User: A tyrosine on a beta strand lies at the heart of the site this nanobody is modelled against, on a PqqD family protein from Actinomycetes.

Target sequence: MSLLQLGNDAILDTTDGVGIILDTREGVYFQLNPTATLMVQTAMTCETEAEALRQLEQRIDASPEQLRAGLTKLIGQLTEHRLLARTDAAR

Starting nanobody: EVQLVESGGGLVQPGRSLTLSCAASGFTVSELLMGWYRQAPGKQRELVAAIVGGHIYYADSVKGRFTISRDNAKNSIYLQMNSLRPEDTALYYCAAGESGSVDHYWGQGTQVTVSS

Folding the sequences together gives this model.
Amino acid sequence: MSLLQLGNDAILDTTDGVGIILDTREGVYFQLNPTATLMVQTAMTCETEAEALRQLEQRIDASPEQLRAGLTKLIGQLTEHRLLARTDAAR
Amino acid sequence: EVQLVESGGGLVQPGRSLTLSCAASGFTVSELLMGWYRQAPGKQRELVAAIVGGHIYYADSVKGRFTISRDNAKNSIYLQMNSLRPEDTALYYCAAGESGSVDHYWGQGTQVTVSS
């Protein structure tokens, strides 16, 4: 199970390095800067925060504290906008 | 003032084509998510196609048959609908959305009826 899973109605498109998440149910989009795009991609392939941070440290010139804060903020924003997978009880 | 004006709807036979147009004023179509939605009687409104920046989305039910396009010079978007089916019968709306917003600007809609 990956650290980050998009909901069934959310689509990530990273064409030409520009990331966009489209919520196809509400017709809303979120444009991601290059760092946020990499964080989403990394979190979708990792099982743990620690694994994701280790990979991000190899690709982004930022302190571990900055990377953790950024990842936490990103996941929080995606959760707030209902872009992540959820259980049946979360209706 | 933001306005979206759809045109091009009509009555057509199954298998034929129509082109819908949406002229926008009060904003630039290349700066927002532009989309085509449709609503058949008794059904929920659904997103059919969307374009934002260089990204294009189509609902599975219309992939390969419908094409969305944007003409920045005319500040307009279009929906080319080929191989129309009776289930495509609906009121079609043009809509514009700002990044991160669930509130959209909506046109009045244009009726498409596909019937023998």

How do they meet?

Reply: All structures and outcomes here are computed, and none rests on an experiment. Numbering runs sequentially along each chain, without an antibody scheme.

That tyrosine, target Y29, is surrounded by binder L33, V52 and S99, and forms a backbone hydrogen bond with binder G100. In CDR2, H55 and Y57 cover a largely hydrophobic patch around target I11, I20 and L22. In CDR3, V102 touches target V28, and H104 bonds to the backbone of target G27. Each trial edits the best binder so far, the incumbent, and is compared with it.

User: What does Y57Q do?

Reply: Predicted binding is weaker. The tyrosine lies across target I11, L22 and T24, whereas the glutamine variant has no reliable pose. A flexible amide probably cannot replace the ring's broad surface.

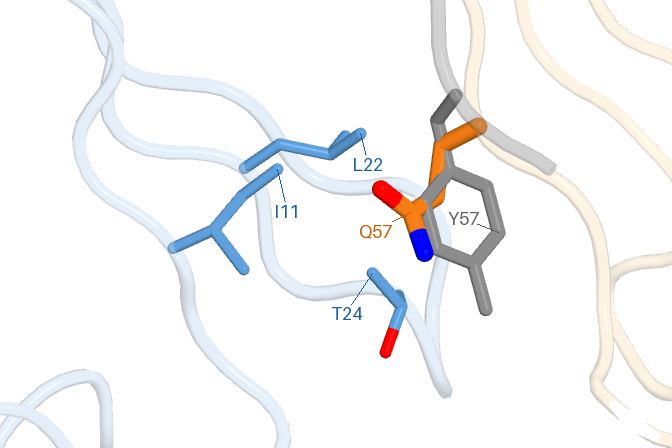
Y57Q beside target I11, L22 and T24, with the old side chain gray, the new one orange and target residues blue. Here and below, any dashes link polar atoms that lie close in one sampled model; some don't hold up in repeat predictions, and the text doesn't count them.

User: What about L33I/H55W/V102I?

Reply: The combination scores below the incumbent. The original residues reach target Y29, the D13 region and V28, respectively. The variant cannot be placed with confidence, and no single edit can be blamed.

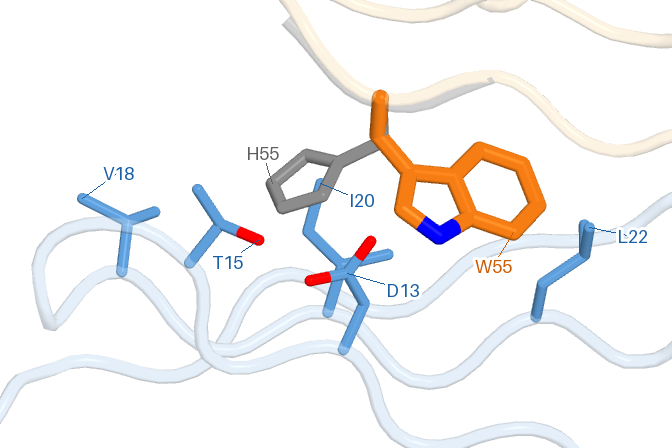
H55W overlaid on the incumbent's pose, near target D13, T15 and I20.

User: And L32Y/L33F/H104Y?

Reply: These edits are predicted to impair binding. Larger rings replace the leucines beside target Y29 and the histidine bonded to target G27. Crowding is possible, but the resulting pose is too uncertain to tell.

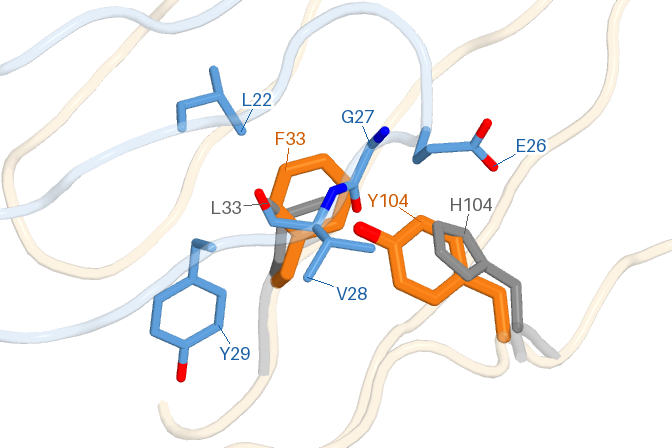
H104Y and L33F overlaid on the incumbent's pose, near target G27, V28 and Y29.

User: How does L33I fare alone?

Reply: It is computed to be unfavorable. Leucine rests against target Y29, and with isoleucine no dependable pose emerges. Both are hydrophobic and equal in size, so branching nearer the backbone may fit poorly here.

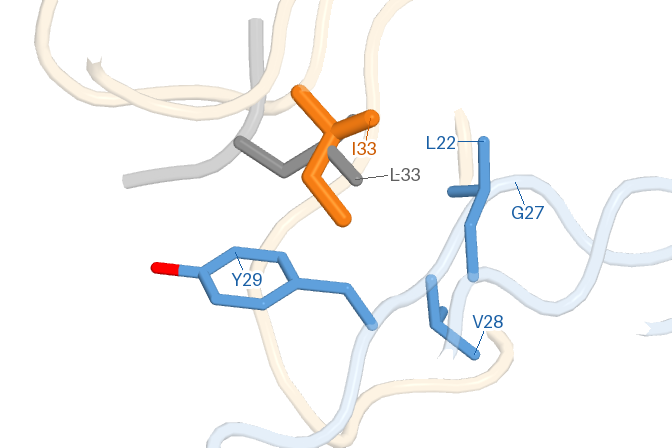
L33I with target L22, V28 and Y29.

User: What happens with V52E?

Reply: It is expected to reduce affinity. Valine offers target Y29 a nonpolar surface, where burying a charge would probably be costly. The variant's own contacts remain unresolved.

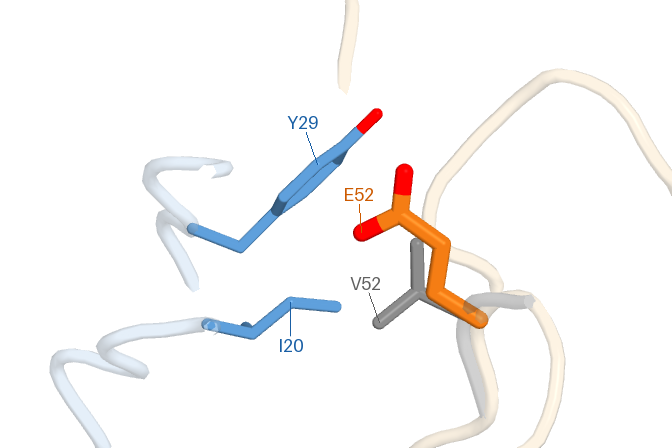
V52E overlaid on the incumbent's pose, beside target I20 and Y29.

User: And S101L, in CDR3?

Reply: It scores below the starting design, which remains the incumbent. Serine only grazes target V28, and the leucine variant has no trustworthy placement, so contacts do not explain this result.

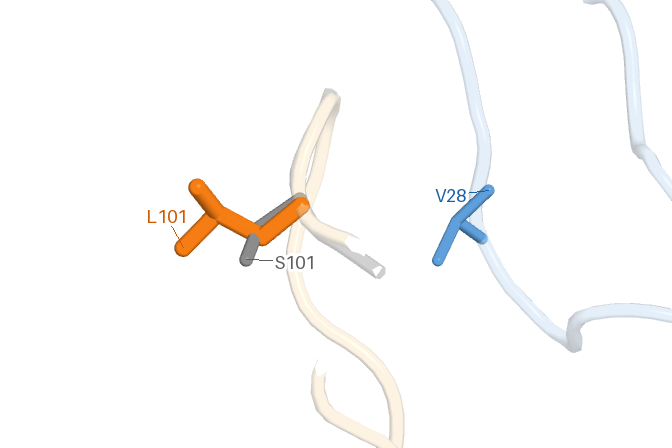
S101L beside target V28.

User: What does G53R/H55L/S99D do?

Reply: Predicted binding is far stronger, and this becomes the incumbent. R53 reaches target I20, whereas glycine has no lasting contact. L55 gives up histidine's hydrogen bond to target D13 and contact with T15, but lies against D13, I20 and L22. D99 still touches target Y29, adding a hydrogen bond to it through its own backbone and another to the backbone of target Q31. Binder L33 also gains target L22 and V28. Better nonpolar coverage and new hydrogen bonds plausibly both contribute, though the edits cannot be credited separately.

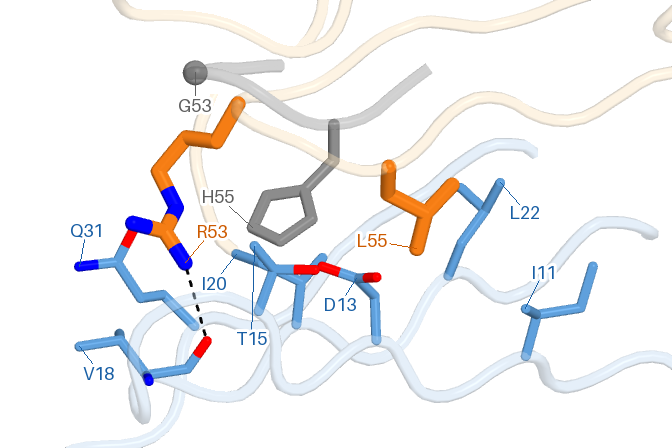
H55L and G53R among target D13, T15, I20 and L22.

User: How about G54L/L55Y/D99K?

Reply: This is computed to be strongly unfavorable. L54 reaches target D16, but Y55 loses target I20 and L22. K99 touches target Y29 and Q31 without aspartate's hydrogen bonds. The new contacts apparently cannot offset these losses.

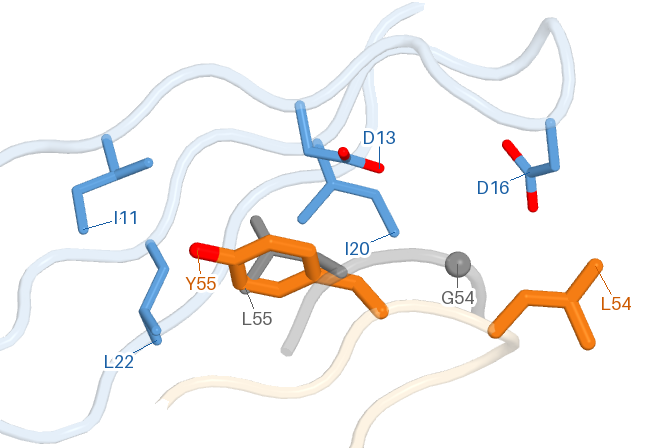
L55Y and G54L with target D13, D16, I20 and L22.

User: And L33I/Y57R/E98D?

Reply: It scores far below the incumbent, with no convincing pose. E98 only brushes target Y29, while L33 and Y57 both cover target L22 and its neighbors. Disturbing that pair is a likely cause, given the earlier single edits there.

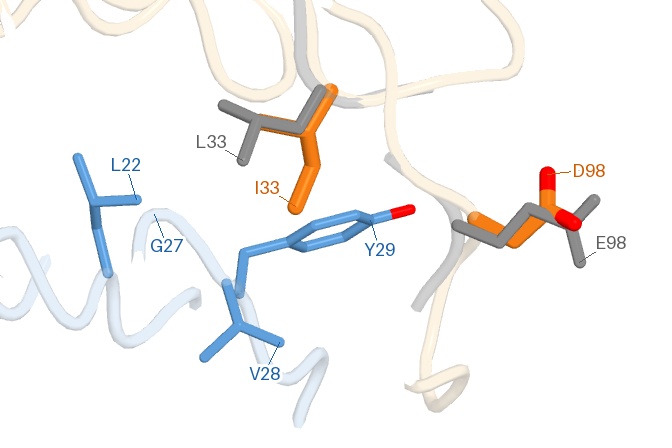
L33I and E98D overlaid on the incumbent's pose, near target L22, V28 and Y29.

User: What comes of L32R/D99T/G100R?

Reply: Predicted binding is weaker. R32 stays peripheral, T99 bonds to the backbones of target Y29 and Q31, and R100 keeps glycine's backbone bond while reaching target F30. Binder L33 loses target L22 and V28, which may reflect a shifted fit, but the contacts give no clear cause.

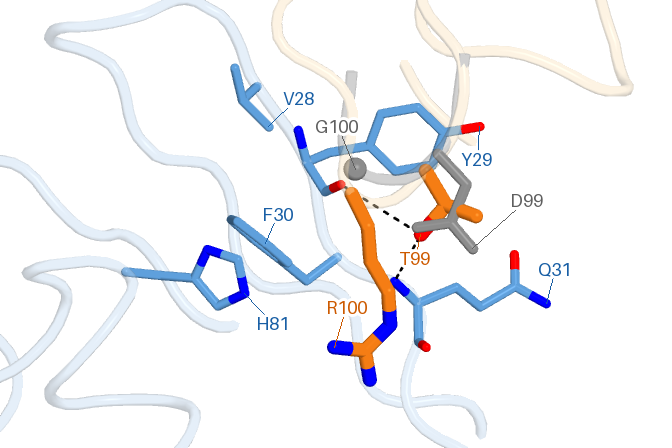
D99T and G100R with target Y29, F30 and Q31.

User: What about Y57L?

Reply: It is expected to reduce affinity sharply. Leucine keeps target L22 and T24 but misses I11. Binder L33 also loses target L22, and L55 loses target I20, although E31 gains a bond to target Y29. Hydrophobicity alone seems insufficient without tyrosine's reach and flat shape.

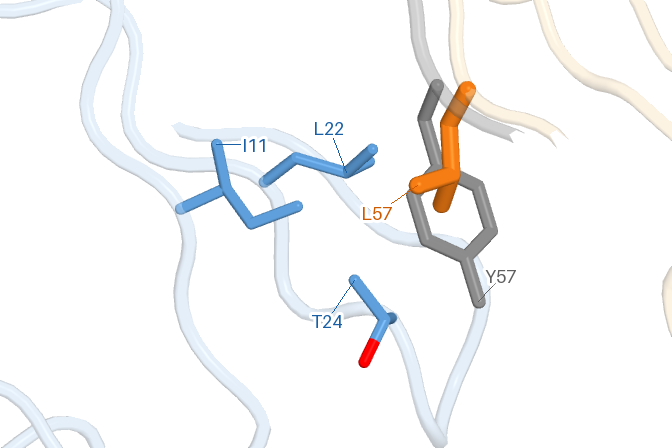
Y57L beside target I11, L22 and T24.

User: And R53F/D99V/G100L?

Reply: The set is predicted to impair binding severely. F53 keeps target I20 and adds Q31, and L100 adds target F30. However, V99 lacks the bond to target Q31's backbone, and binder L33 loses target L22 and V28. Extra nonpolar contact appears a poor exchange for these.

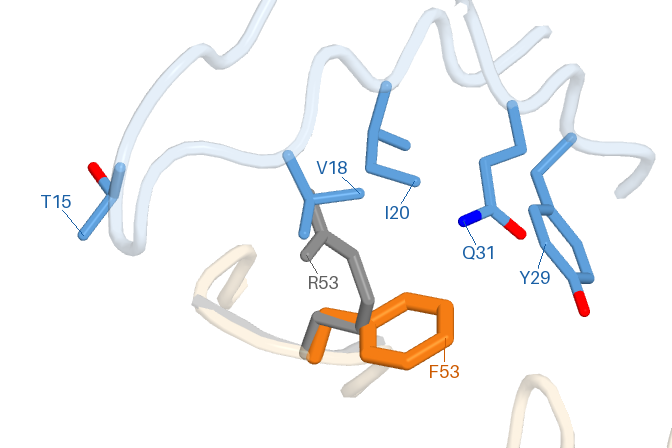
R53F near target I20, Y29 and Q31.

User: What happens with L33I/V102L/H104Q?

Reply: These edits are computed to be highly unfavorable. In the incumbent, L33 covers target L22, V28 and Y29, V102 touches target V28, and H104 bonds to target G27's backbone. The variant's placement is too uncertain to show which contacts survive. L33I may contribute, given its earlier result alone, but this trial cannot separate the three.

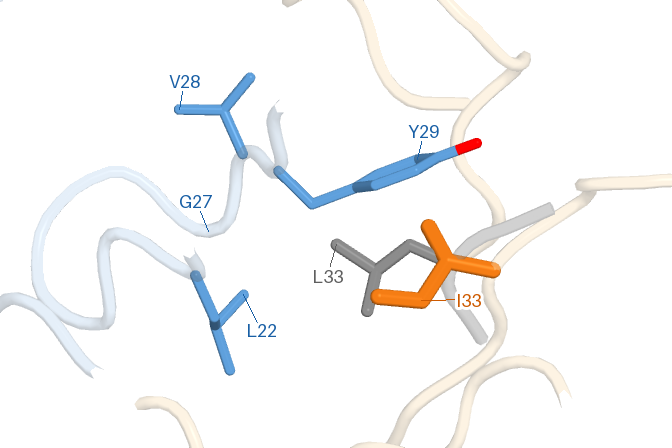
L33I overlaid on the incumbent's pose, near target L22, G27, V28 and Y29.

User: How does R53D/D99P compare?

Reply: It scores below the incumbent. D53 still touches target I20, despite the reversed charge. P99 stays against target Y29 but loses aspartate's hydrogen bonds, consistent with proline having neither a backbone NH nor a polar side chain. Either edit could be responsible.

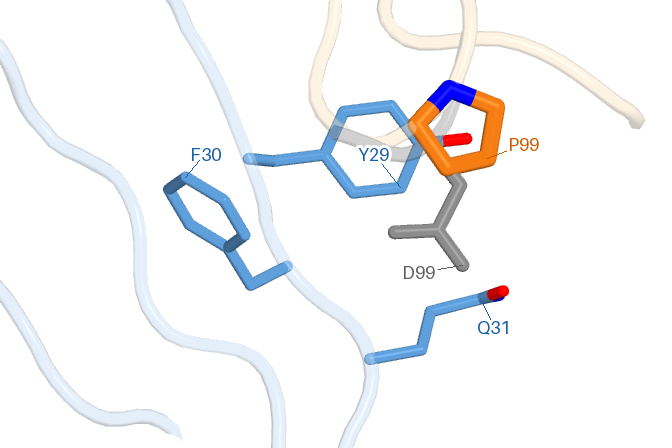
D99P with target Y29, F30 and Q31.

User: What does L32Y/L55H do?

Reply: Predicted binding is much weaker. Y32 makes no lasting contact, while H55 regains its bond to target D13 but leaves L22. Binder R53 loses target I20, and L33 loses target L22 and V28, though Y37 gains a bond to target G27. This suggests that nonpolar packing matters more than a hydrogen bond at position 55, although L32Y may contribute.

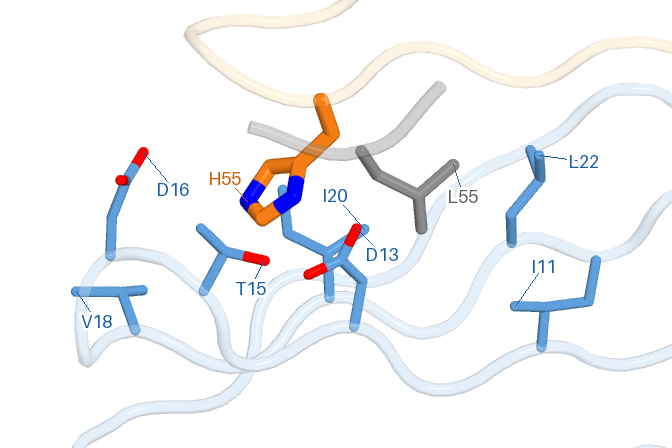
L55H among target D13, T15, I20 and L22.

User: And G54S/G97V?

Reply: The pair is predicted to improve binding and is carried forward. Both glycines only skim the target. In their place, the S54 hydroxyl can bond to target D13, and V97 rests against target V28. Binder V52 also picks up target I20 as L55 releases it. Each small side chain plausibly fills a gap with matching chemistry, but their shares are unknown.

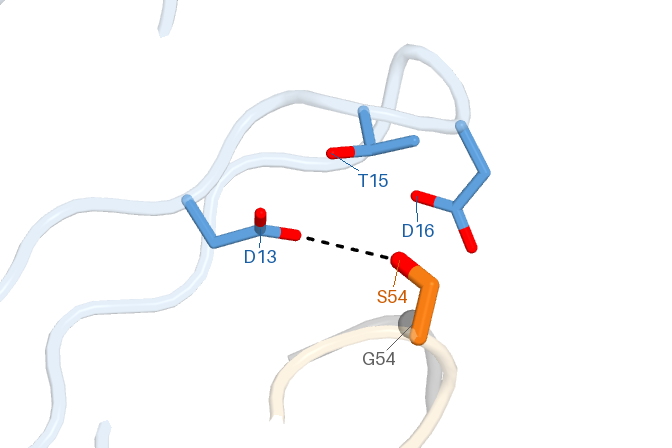
G54S beside target D13, T15 and D16.

User: What about V102Y?

Reply: It is expected to enhance affinity, and it joins the incumbent. Valine by now only grazes target V28. Tyrosine spans target E26, V28, F30 and H81 and hydrogen bonds to H81, while binder E31 gains a backbone bond to target Y29. A long ring with a polar tip seems well suited to bridging strand and helix.

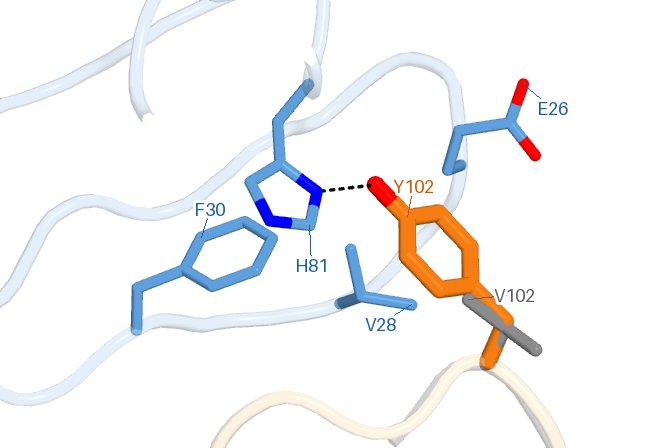
V102Y with target E26, V28, F30 and H81.

User: How does H104G fare?

Reply: It is computed to be unfavorable. Glycine loses histidine's hydrogen bond to the backbone of target G27. Binder Y37 settles against that residue, but E31 loses its bond to target Y29 and L33 loses target L22. Histidine probably helps hold this edge in place.

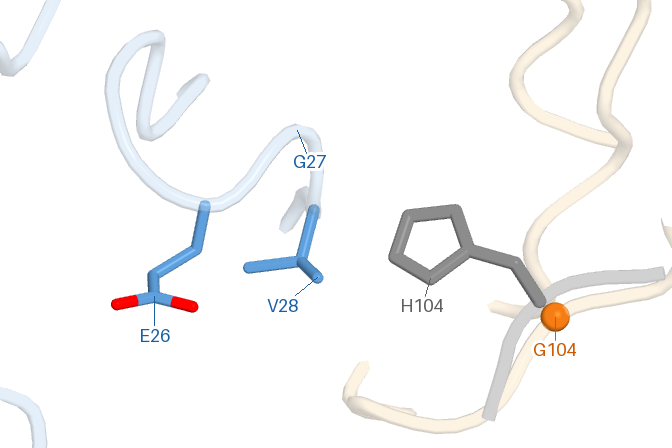
H104G beside target E26, G27 and V28.

User: And L55F?

Reply: Predicted binding is essentially unchanged, so the incumbent stays. Phenylalanine keeps target D13 and L22 and adds I11, while binder L33 loses target L22 and V28, and E31 loses its bond to target Y29. The gain and losses may cancel.

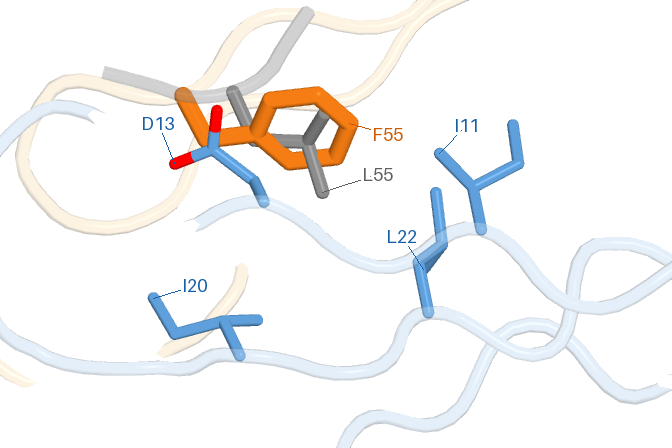
L55F with target I11, D13, I20 and L22.

User: Which design is best overall?

Reply: The one carrying G53R/G54S/H55L/G97V/S99D/V102Y, with far stronger predicted binding than the start and a confidently modelled interface.

Final sequence: EVQLVESGGGLVQPGRSLTLSCAASGFTVSELLMGWYRQAPGKQRELVAAIVRSLIYYADSVKGRFTISRDNAKNSIYLQMNSLRPEDTALYYCAAVEDGSYDHYWGQGTQVTVSS

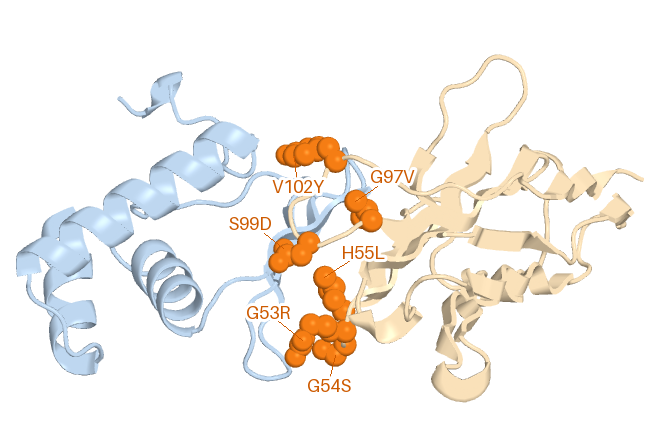
The final complex, with the target pale blue, the binder pale orange and side chains that differ from the start as orange spheres.

User: What does this target want from a binder?

Reply: The predictions favor nonpolar cover over its strands, secured by hydrogen bonds. Around target Y29, that means binder L33 and V52, a backbone bond from G100, and a polar residue such as D99 that reaches target Q31's backbone. The patch around target I11 and L22 suits tyrosine at binder position 57 and leucine or phenylalanine at 55. Nearby, S54 bonds to target D13, and in the final model R53 lies over target V18 and I20 and forms a salt bridge with D16. On the other side, V97 covers target V28, Y102 reaches target H81, and H104 holds target G27's backbone.

The predictions disfavor isoleucine at binder position 33, glutamate at 52, smaller side chains at 57, leucine at 101 and removing the side chain at 104. Added bulk tends to fare poorly when it costs existing packing or hydrogen bonds.